# Fitting a helical minibinder to RuvA

The site on RuvA, a Holliday junction branch migration subunit from *Mycoplasma pneumoniae*, posed a problem of mixed chemistry. Its strands displayed aromatic and aliphatic side chains next to lysines, arginines and glutamates, so a binder had to cover nonpolar surface without stranding the neighbouring charges away from water or a partner.

The target sequence: MIASIFGKITFVGKRKIIVEANCISYWFNVKENHSFEKNLEKPRQVFCQIIKRMVTNQILEEGFAFNTLEEKEWFSKFIELNGIGSKTALNLLNNNLEEMRDYIKNSNYHALTKLTGSNSKVARALLALELYDRDDGGKRIKPNTAMANDYDEMFDTLKSLGYKPQDIQNALSKIEIKPNFDVSEVIAEVIKLMSFQNNEVTNKTA

The starting 90-residue minibinder: GGASPEQAAADAAREARLEELLAEFVDEYEDIQEQKAQQEAKIASGGGEDPEKEQRILRVFMQAEAQYKQLVEQVERELFELRARMAANQ

The predicted pose of the binder on its target:
């Protein structure tokens, strides 16, 4: 697995860079608010990762580059989560990572749904993320797997009642849910919200 | 006759996944085409210090364009086949 490449950055675009090393051109996807600059004068270390995924009946290899090792480490953690692919993971890097760490530490589902590249599905996945607290000597921040499991239960229950997954995800993203929430109360709120949305103009302010 | 409720739900879920994948690949394809066009214009205007380097950059975008065009076409074929099977099983 390629961890980094040492080369010259010959092209810098909004979502892509090209790195030349030893007469080989490497094309990498980058987050849109990256800070790469052309470096034609001298090679530099470029943190990168190659992701393989099955697409229909073939393997797609996609390269990703990062401004810092920390961004690469966050990206690697994101893609290990169920429901987060490499494109979503790259988009999540556009957020303030320290703010995201705080939201995860405090199980702030509502804030997680509002992050760039996020939604109710991504926010549920982020709750399961394993982190280490920098300010507390690198102690492990315990993932909120109970809350993530409760969300999966809610989702499965609503699907069994016949609601479409997209509608469920939309409704869940509109409800502020605290770490100690009552599953049956939230289900009732979701059903109520979806009933109003199906009947006509959604009235979020009434 | 026709597909069971379980098969119909699975087909709908697969269709949604393929539509999402197609949207992703079309977005990438269009971005690559835009970058390729900008690079072509730069070369045509005599831009850049090293013409050979500028051509190498263009070739990268040409290869990426071909790759994503093929991916788009493959997903479109799979969607077409899935939708045809779903229609036949109604």
């Amino acid at each position: 697995m390629i961890a980094s490449i040492f080369g010259k950055i010959t092209f810098v675009g909004k979502r892509k860079i090209i790195v030349e090393a030893n007469c080989i051109s490497y094309w990498f996807n980058v987050k849109e608010n990256h800070s790469f600059e052309k470096n034609l004068e001298k090679p530099r270390q470029v943190f990168c990762q190659i992701i393989k995924r099955m697409v229909t009946n073939q393997i797609l290899e996609e390269g990703f580059a990062f401004n810092t090792l920390e961004e690469k480490e966050w990206f690697s953690k994101f893609i290990e989560l169920n429901g987060i692919g490499s494109k979503t993971a790259l988009n999540l890097l556009n957020n303030n990572l320290e703010e995201m760490r705080d939201y995860i530490k405090n199980s702030n589902y509502h804030a997680l749904t509002k992050l760039t590249g996020s939604n109710s599905k991504v926010a549920r996945a982020l709750l399961a993320l394993e982190l280490y607290d920098r300010d507390d000597g690198g102690k492990r921040i315990k993932p909120n797997t109970a809350m993530a499991n409760d969300y999966d239960e809610m989702f499965d229950t609503l699907k069994s009642l016949g609601y479409k997954p997209q509608d469920i995800q939309n409704a869940l993203s509109k409800i502020e849910i605290k770490p100690n929430f009552d599953v049956s109360e939230v289900i009732a709120e979701v059903i109520k919200l979806m009933s109003f949305q199906n009947n006509e103009v959604t009235n979020k302010t009434a | 006759g026709g597909a069971s409720p379980e098969q119909a739900a699975a087909d709908a879920a697969r269709e949604a996944r393929l539509e999402e994948l197609l949207a992703e690949f079309v977005d990438e394809y269009e971005d690559i085409q835009e970058q390729k066009a900008q690079q072509e214009a730069k070369i045509a205007s005599g831009g850049g210090e090293d013409p050979e380097k500028e051509q190498r950059i263009l070739r990268v975008f040409m290869q990426a364009e071909a790759q994503y065009k093929q991916l788009v076409e493959q997903v479109e074929r799979e969607l077409f086949e899935l939708r045809a099977r779903m229609a036949a099983n109604q």

Every structure and binding outcome described here was predicted computationally, and none was measured.

Two binder helices faced the site. Helix 1 presented F25, I32 and several acids, while helix 2 ran from the target's T10 and F11, past W27, to its T56 loop. Each trial applied mutations to the running best, initially this starting design.

## Trial 1: F25S/Q74L

For the F25S/Q74L variant, predicted binding strength shrank sharply. Binder F25 had rested against the target's V55 and L60, whereas serine held no lasting contact. On helix 2, leucine traded Q74's hydrogen bonds to target T56 and Q58 for packing against V55 and T56. Lost hydrophobic cover at 25 seemed the likelier cause, though the mutations were not separated.

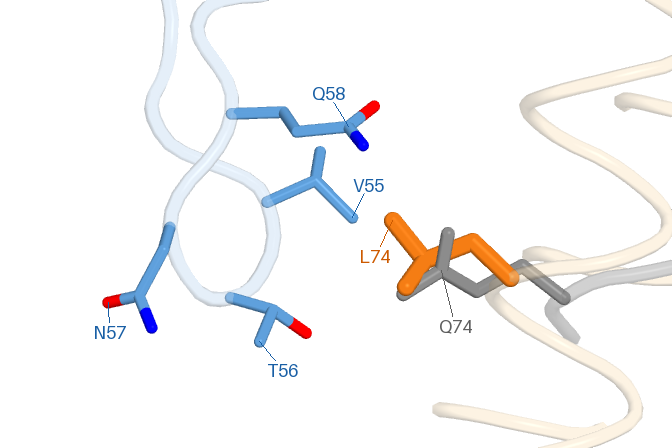
Q74L near target V55, T56 and Q58, with the old side chain gray, the new one orange and target residues blue. Each close-up shows one of several predicted models, with close polar atoms joined by dashes; the text goes by what most predictions agree on, which may be fewer bonds.

## Trial 2: E28D/Y68V

The prediction for E28D/Y68V with RuvA was strongly unfavorable. Binder E28 had formed salt bridges with target R15, K16 and K87, while Y68 had leaned on target W27 and hydrogen-bonded to E62. Both replacements shortened the side chain, but the variant could not be placed reliably, leaving no new contacts to interpret.

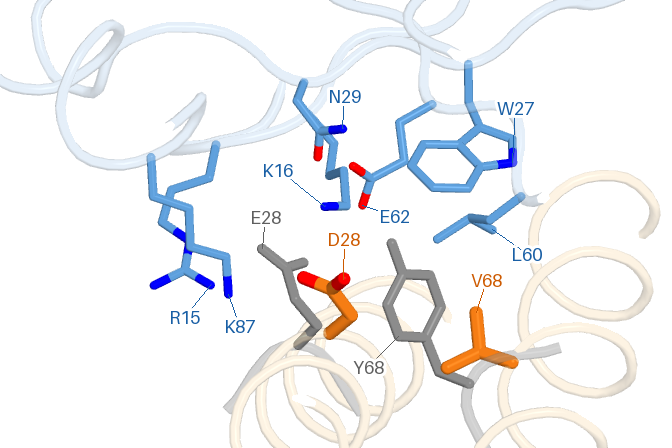
E28D/Y68V with target R15, K16, W27, E62 and K87.

## Trial 3: Q74N/E78D

Against the target, Q74N/E78D was predicted to perform on par with the running best. Each mutation trimmed a methylene from a helix 2 side chain. Binder N74 kept the hydrogen bond to target Q58 but not T56, and D78 only grazed T56, where glutamate had packed. Full reach toward this loop appeared dispensable.

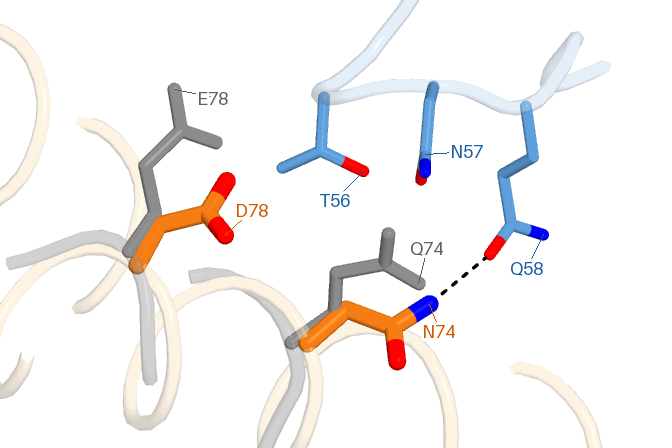
Q74N/E78D beside target T56, N57 and Q58.

## Trial 4: A64K/Q67K

It seemed that A64K/Q67K left computed affinity about where it was. On helix 2, K64 lay against target W27 as alanine had, and K67 hydrogen-bonded to target Q58 where glutamine had merely brushed W27 and L60. Target R15 meanwhile switched its salt bridge from binder E28 to D31. The starting design remained the running best.

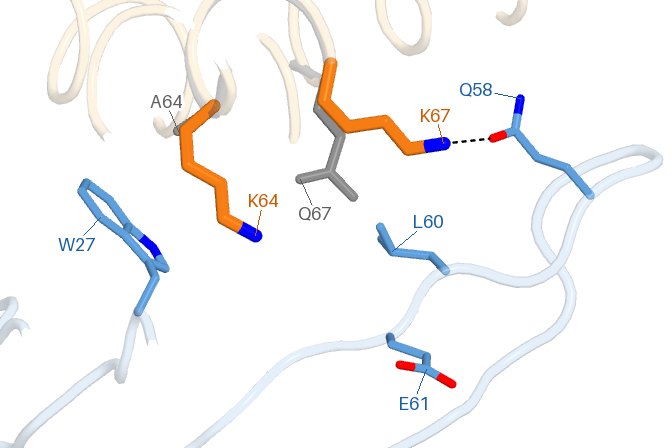
A64K/Q67K with target W27, Q58, L60 and E61.

## Trial 5: Q35W/R56Y

With Q35W/R56Y installed, the design was predicted to be a far inferior binder. On helix 1, Q35 had scarcely reached target F11, while R56 on helix 2 had paired with target E20. Losing that salt bridge or accommodating a bulky indole could each have been costly, but the modelled complex was too uncertain to say.

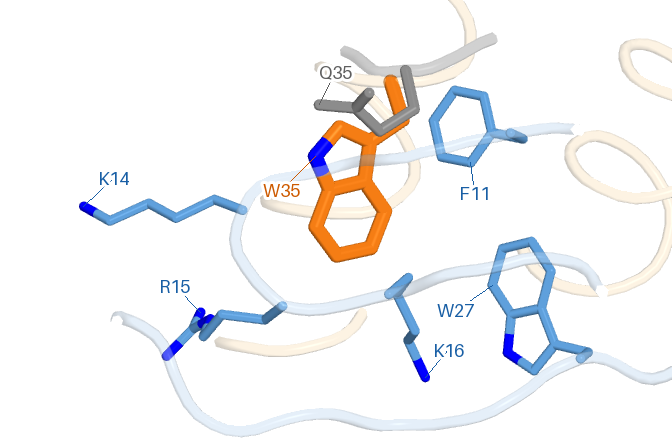
Q35W among target F11, K16 and W27.

## Trial 6: D31E/K53V

Modelled binding strength grew for D31E/K53V, which became the running best. Binder D31 had bridged to target K16 and only leaned on R15, while the longer glutamate formed salt bridges with both. On helix 2, V53 kept lysine's contact with target T10 and added L40. Better charge pairing and added nonpolar contact may both have contributed, although binder Y68 slipped off target W27.

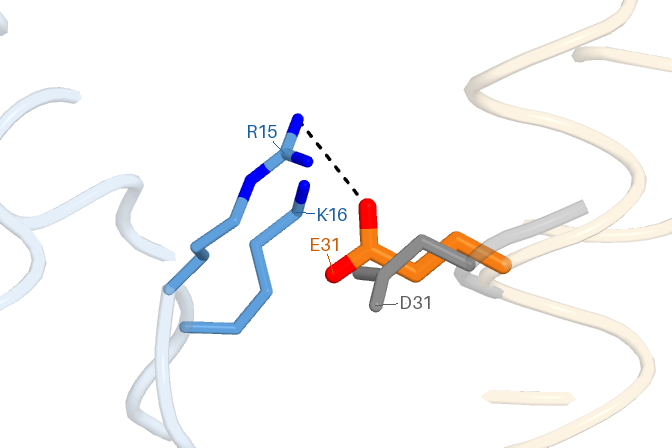
D31E beside target R15 and K16.

## Trial 7: F25D/E31M/Q74H

Pairing F25D/E31M/Q74H with the target was computed to be unfavorable. Binder D25 gained a salt bridge to target R53 but abandoned V55 and L60, and M31 lay along target R15 and K16 without complementing their charges. Binder H74 exchanged glutamine's hydrogen bonds to the target loop for one to the V55 backbone. The new bonds probably could not repay the losses on helix 1.

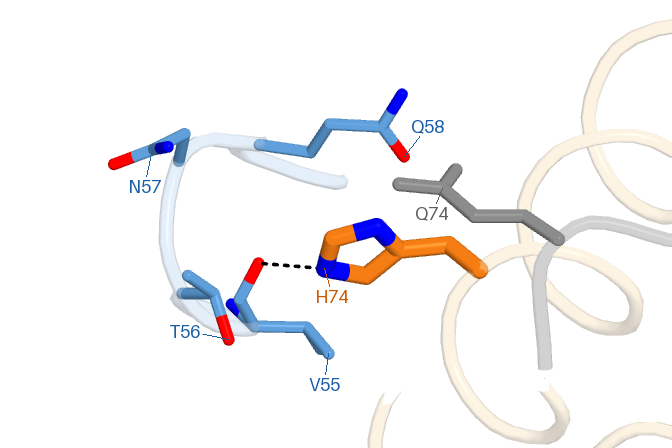
Q74H with target V55, T56, N57 and Q58.

## Trial 8: E31Y/Q74Y

In the models, E31Y/Q74Y performed about as well as the running best. Binder Y31 surrendered the salt bridges to target R15 and K16, but packed against both and hydrogen-bonded to the R15 backbone. Binder Y74 covered target V55, T56 and Q58 and bonded to the N57 backbone. These contacts plausibly offset those lost, and neither tyrosine was kept.

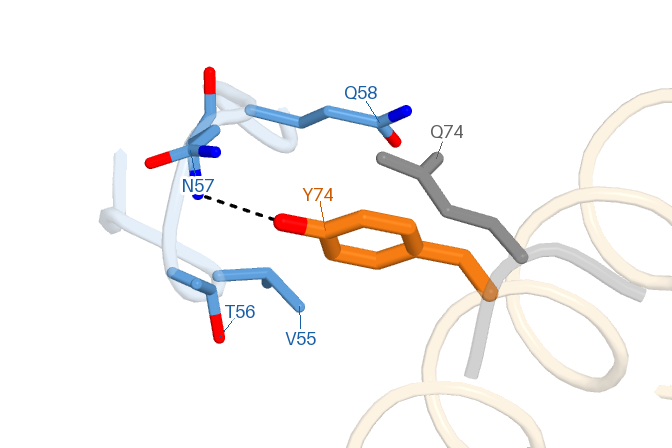
Q74Y alongside target V55, T56, N57 and Q58.

## Trial 9: V26T/I57V/Q74N

V26T/I57V/Q74N appeared to leave predicted affinity slightly higher, and all three were carried forward. Binder position 26 made no stable contact either way. The smaller V57 retained target T10 and F11, missing I18 in this model, and N74 shifted hydrogen bonding from target T56 and N57 to Q58. The small gain may have arisen elsewhere, as binder E54 paired with target K38 and binder V75 met target T56.

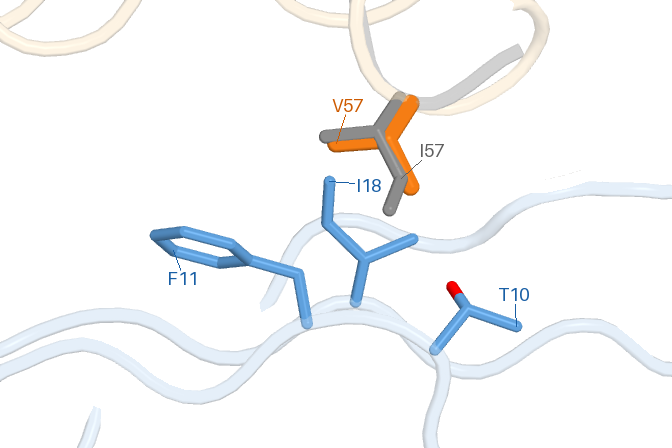
I57V with target T10, F11 and I18.

## Trial 10: Q35L/Q67K

Carrying Q35L/Q67K, the design was expected to be a superior binder and became the running best. Binder L35 skimmed target F11, as glutamine had, and also K16 and W27. Binder K67 replaced a glancing contact with target L60 by a hydrogen bond to the E61 backbone. Q67K had brought no net gain alongside A64K, so the benefit may have depended on leucine or on lysine's different partner.

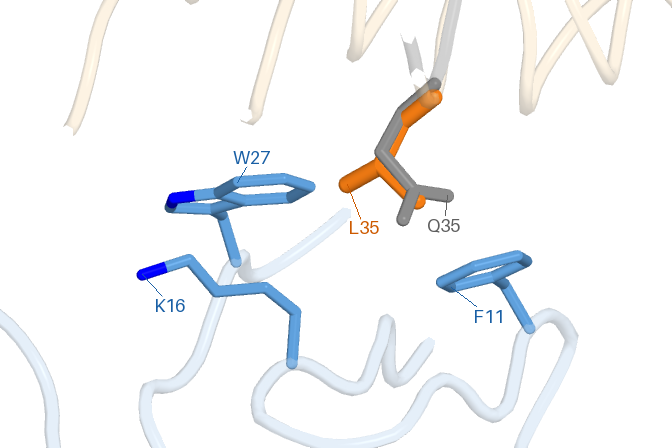
Q35L near target F11, K16 and W27.

## Trial 11: V72I/E78D

For V72I/E78D, predicted binding strength persisted, and the running best stood. Neither valine nor isoleucine at binder position 72 engaged the target consistently, and D78 sat against target T56 as glutamate had. These conservative helix 2 mutations changed little of the chemistry facing RuvA.

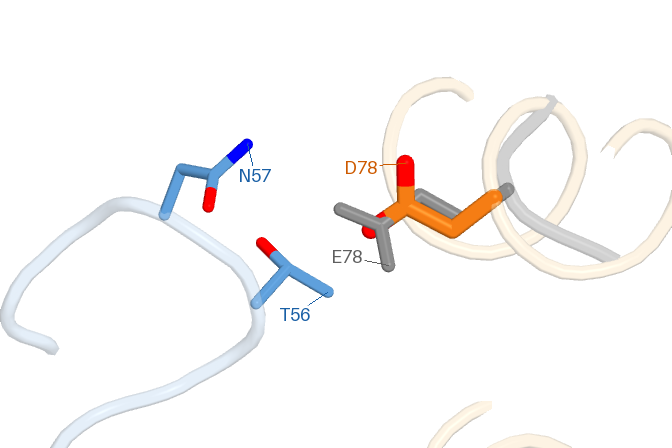
E78D next to target T56 and N57.

## Trial 12: V57I/F61M/Q63E

Against RuvA, V57I/F61M/Q63E roughly matched the running best in the predictions, without replacing it. Binder I57 held target T10 and F11, and M61 held target F11 and W27, though both let go of I18. Binder position 63 stayed out of the interface. The patch seemed to accept nonpolar side chains of different shapes.

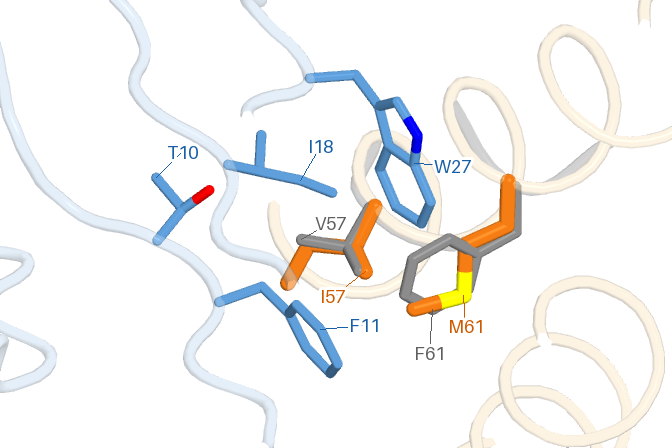
V57I/F61M with target T10, F11, I18 and W27.

## Trial 13: E24Y/Y68H

Modelled affinity seemed essentially unmoved by E24Y/Y68H, which was not retained. Binder E24 had bridged to target R53 while sitting near the like charge of E62. Tyrosine removed attraction and repulsion together, hydrogen-bonding to target E62 and packing against it and K87, perhaps an even trade. Binder H68 made no persistent contact, but Y68 had by now only grazed target L60 and E62.

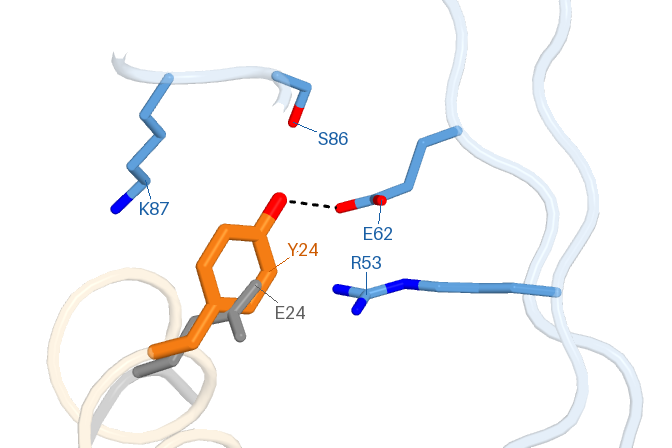
E24Y among target R53, E62 and K87.

## Trial 14: F25I/L71W/N74H

With F25I/L71W/N74H in place, the design was computed to be an equivalent binder, leaving the running best unchanged. Binder I25 lost phenylalanine's firm packing and just reached target R53 and L60. However, W71 spread over target V55, Q58, I59 and L60, where leucine had made only light contact, and H74 kept a hydrogen bond to target Q58 while adding the V55 backbone. Helix 2 may have supplied the cover that helix 1 gave up.

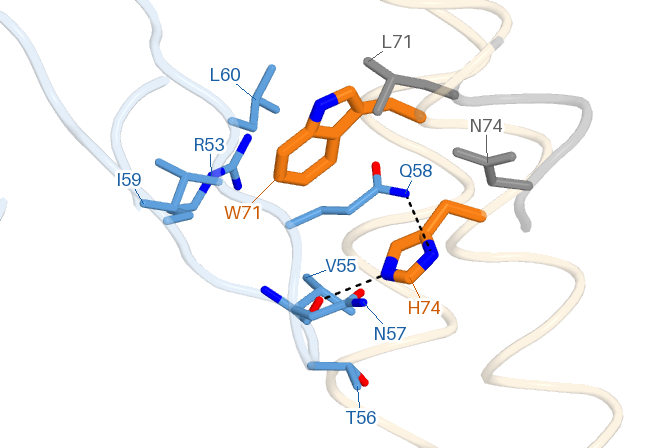
L71W/N74H with target V55, Q58, I59 and L60.

## Trial 15: E24Y/E31Y/F61L

Computed binding strength fell for E24Y/E31Y/F61L. The tyrosines replaced salt bridges to target R53 and R15 with packing and hydrogen bonds, Y24 bonding to target E62 and Y31 to the target backbone at K14 and R15. Binder L61 hardly reached target I18, whereas phenylalanine had covered F11, I18 and W27. Each tyrosine had been tolerated in another combination, so the cost may have been cumulative.

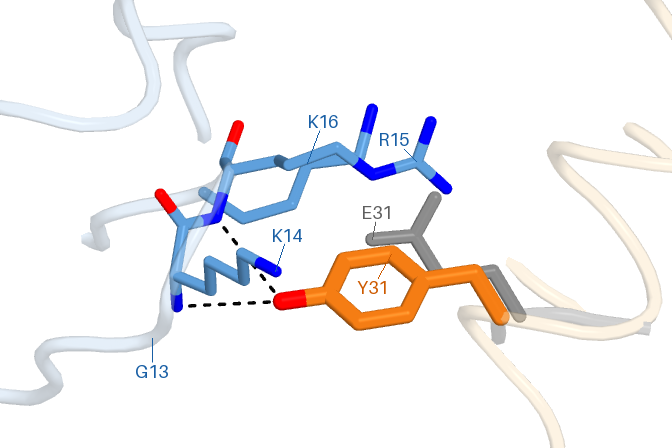
E31Y beside target K14, R15 and K16.

## Trial 16: F25E/Y68I/E78Y

The predicted effect of F25E/Y68I/E78Y on the complex was unfavorable. Binder E25 gave up the packing on target V55 and L60 and brought a negative charge near E62. Binder I68 lost tyrosine's faint contacts, while Y78 still met target T56. Exchanging a hydrophobic contact for charge repulsion at 25 was the most plausible cause.

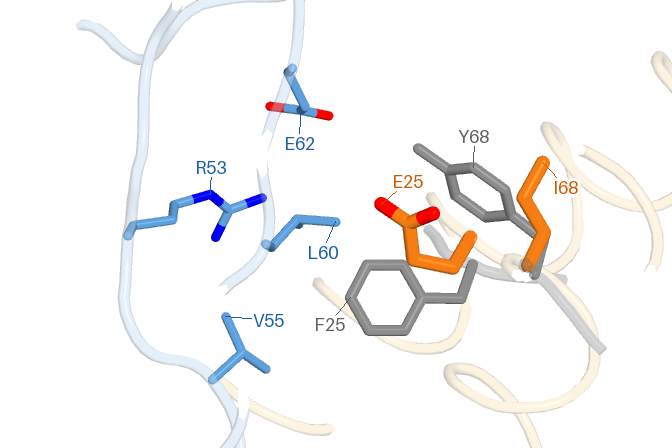
F25E/Y68I with target R53, V55, L60 and E62.

## Trial 17: K42D/V57Q

Against the target, K42D/V57Q was modelled to perform worse than the running best. On helix 1, D42 removed a positive charge near target K38 but formed no regular contact itself. Binder Q57 kept valine's contacts with target F11 and I18 and hydrogen-bonded to the T10 backbone, yet binder V53 lost target T10 and L40, and binder E54 lost target K38. A polar amide on this nonpolar patch may have unsettled its neighbours.

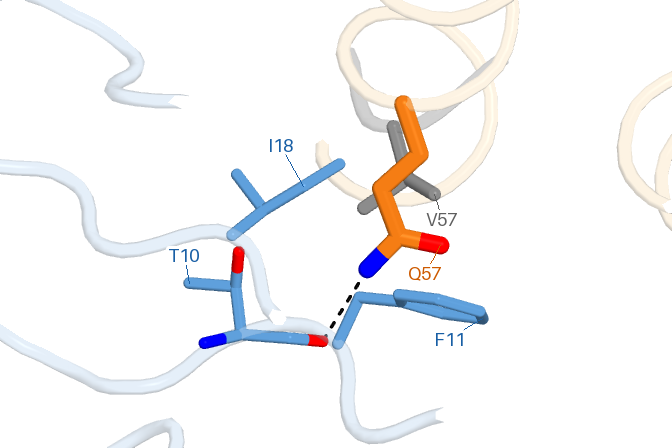
V57Q near target T10, F11 and I18.

## Trial 18: F61V/N74T

F61V/N74T apparently left predicted affinity about where it was, and was not adopted. Binder V61 only brushed target I18 and W27 and no longer reached F11, while T74 traded the hydrogen bond to target Q58 for slight contacts around the loop. Binder E31 and L35 both engaged target K16, but the contacts did not clearly explain why so much lost packing was tolerated.

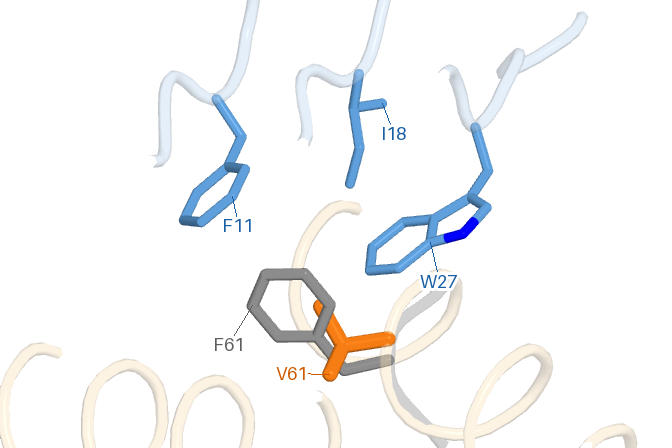
F61V with target F11, I18 and W27.

## The overall best design

The best design carried V26T/D31E/Q35L/K53V/I57V/Q67K/Q74N, from trials 6, 9 and 10. It was predicted to bind far better than the start, with a confidently modelled interface.

Its sequence: GGASPEQAAADAAREARLEELLAEFTDEYEEIQELKAQQEAKIASGGGEDPEVEQRVLRVFMQAEAKYKQLVENVERELFELRARMAANQ

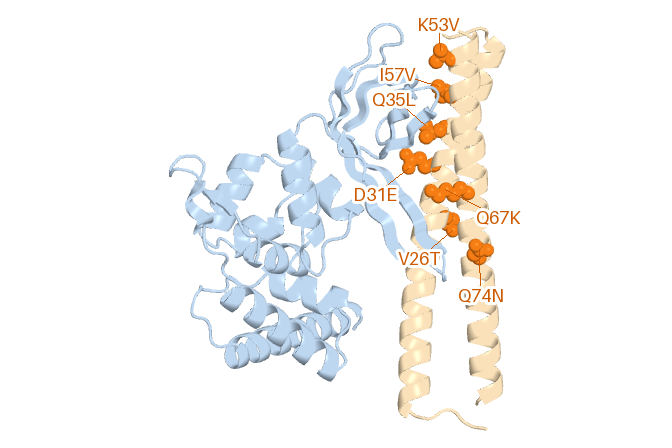
The final complex, with the target pale blue, the binder pale orange and side chains differing from the start as orange spheres.

## What this target wanted from a binder

On helix 1, the predictions favored a large hydrophobe at 25 against target V55 and L60, with glutamates at 28 and 31 reaching the basic cluster of target R15, K16 and K87. Binder I32, V53, V57, V60 and F61 covered the nonpolar surface of target T10, F11, I18, W27 and L40, although 61 did not have to be aromatic. Around that core, binder E24, E54 and R56 paired with target R53, K38 and E20, respectively. Leucine at 35 and lysine at 67 were favored together, while binder positions 74 and 78 tolerated substitution.

Because mutations always came in groups, individual roles remained inferences. With that caveat, the predictions argued against polar or acidic residues at binder position 25, glutamine at 57, and replacing both acids at 24 and 31 while shrinking 61. They also strongly disfavored shortening 28 and 68 together, or combining tryptophan at 35 with loss of the arginine at 56.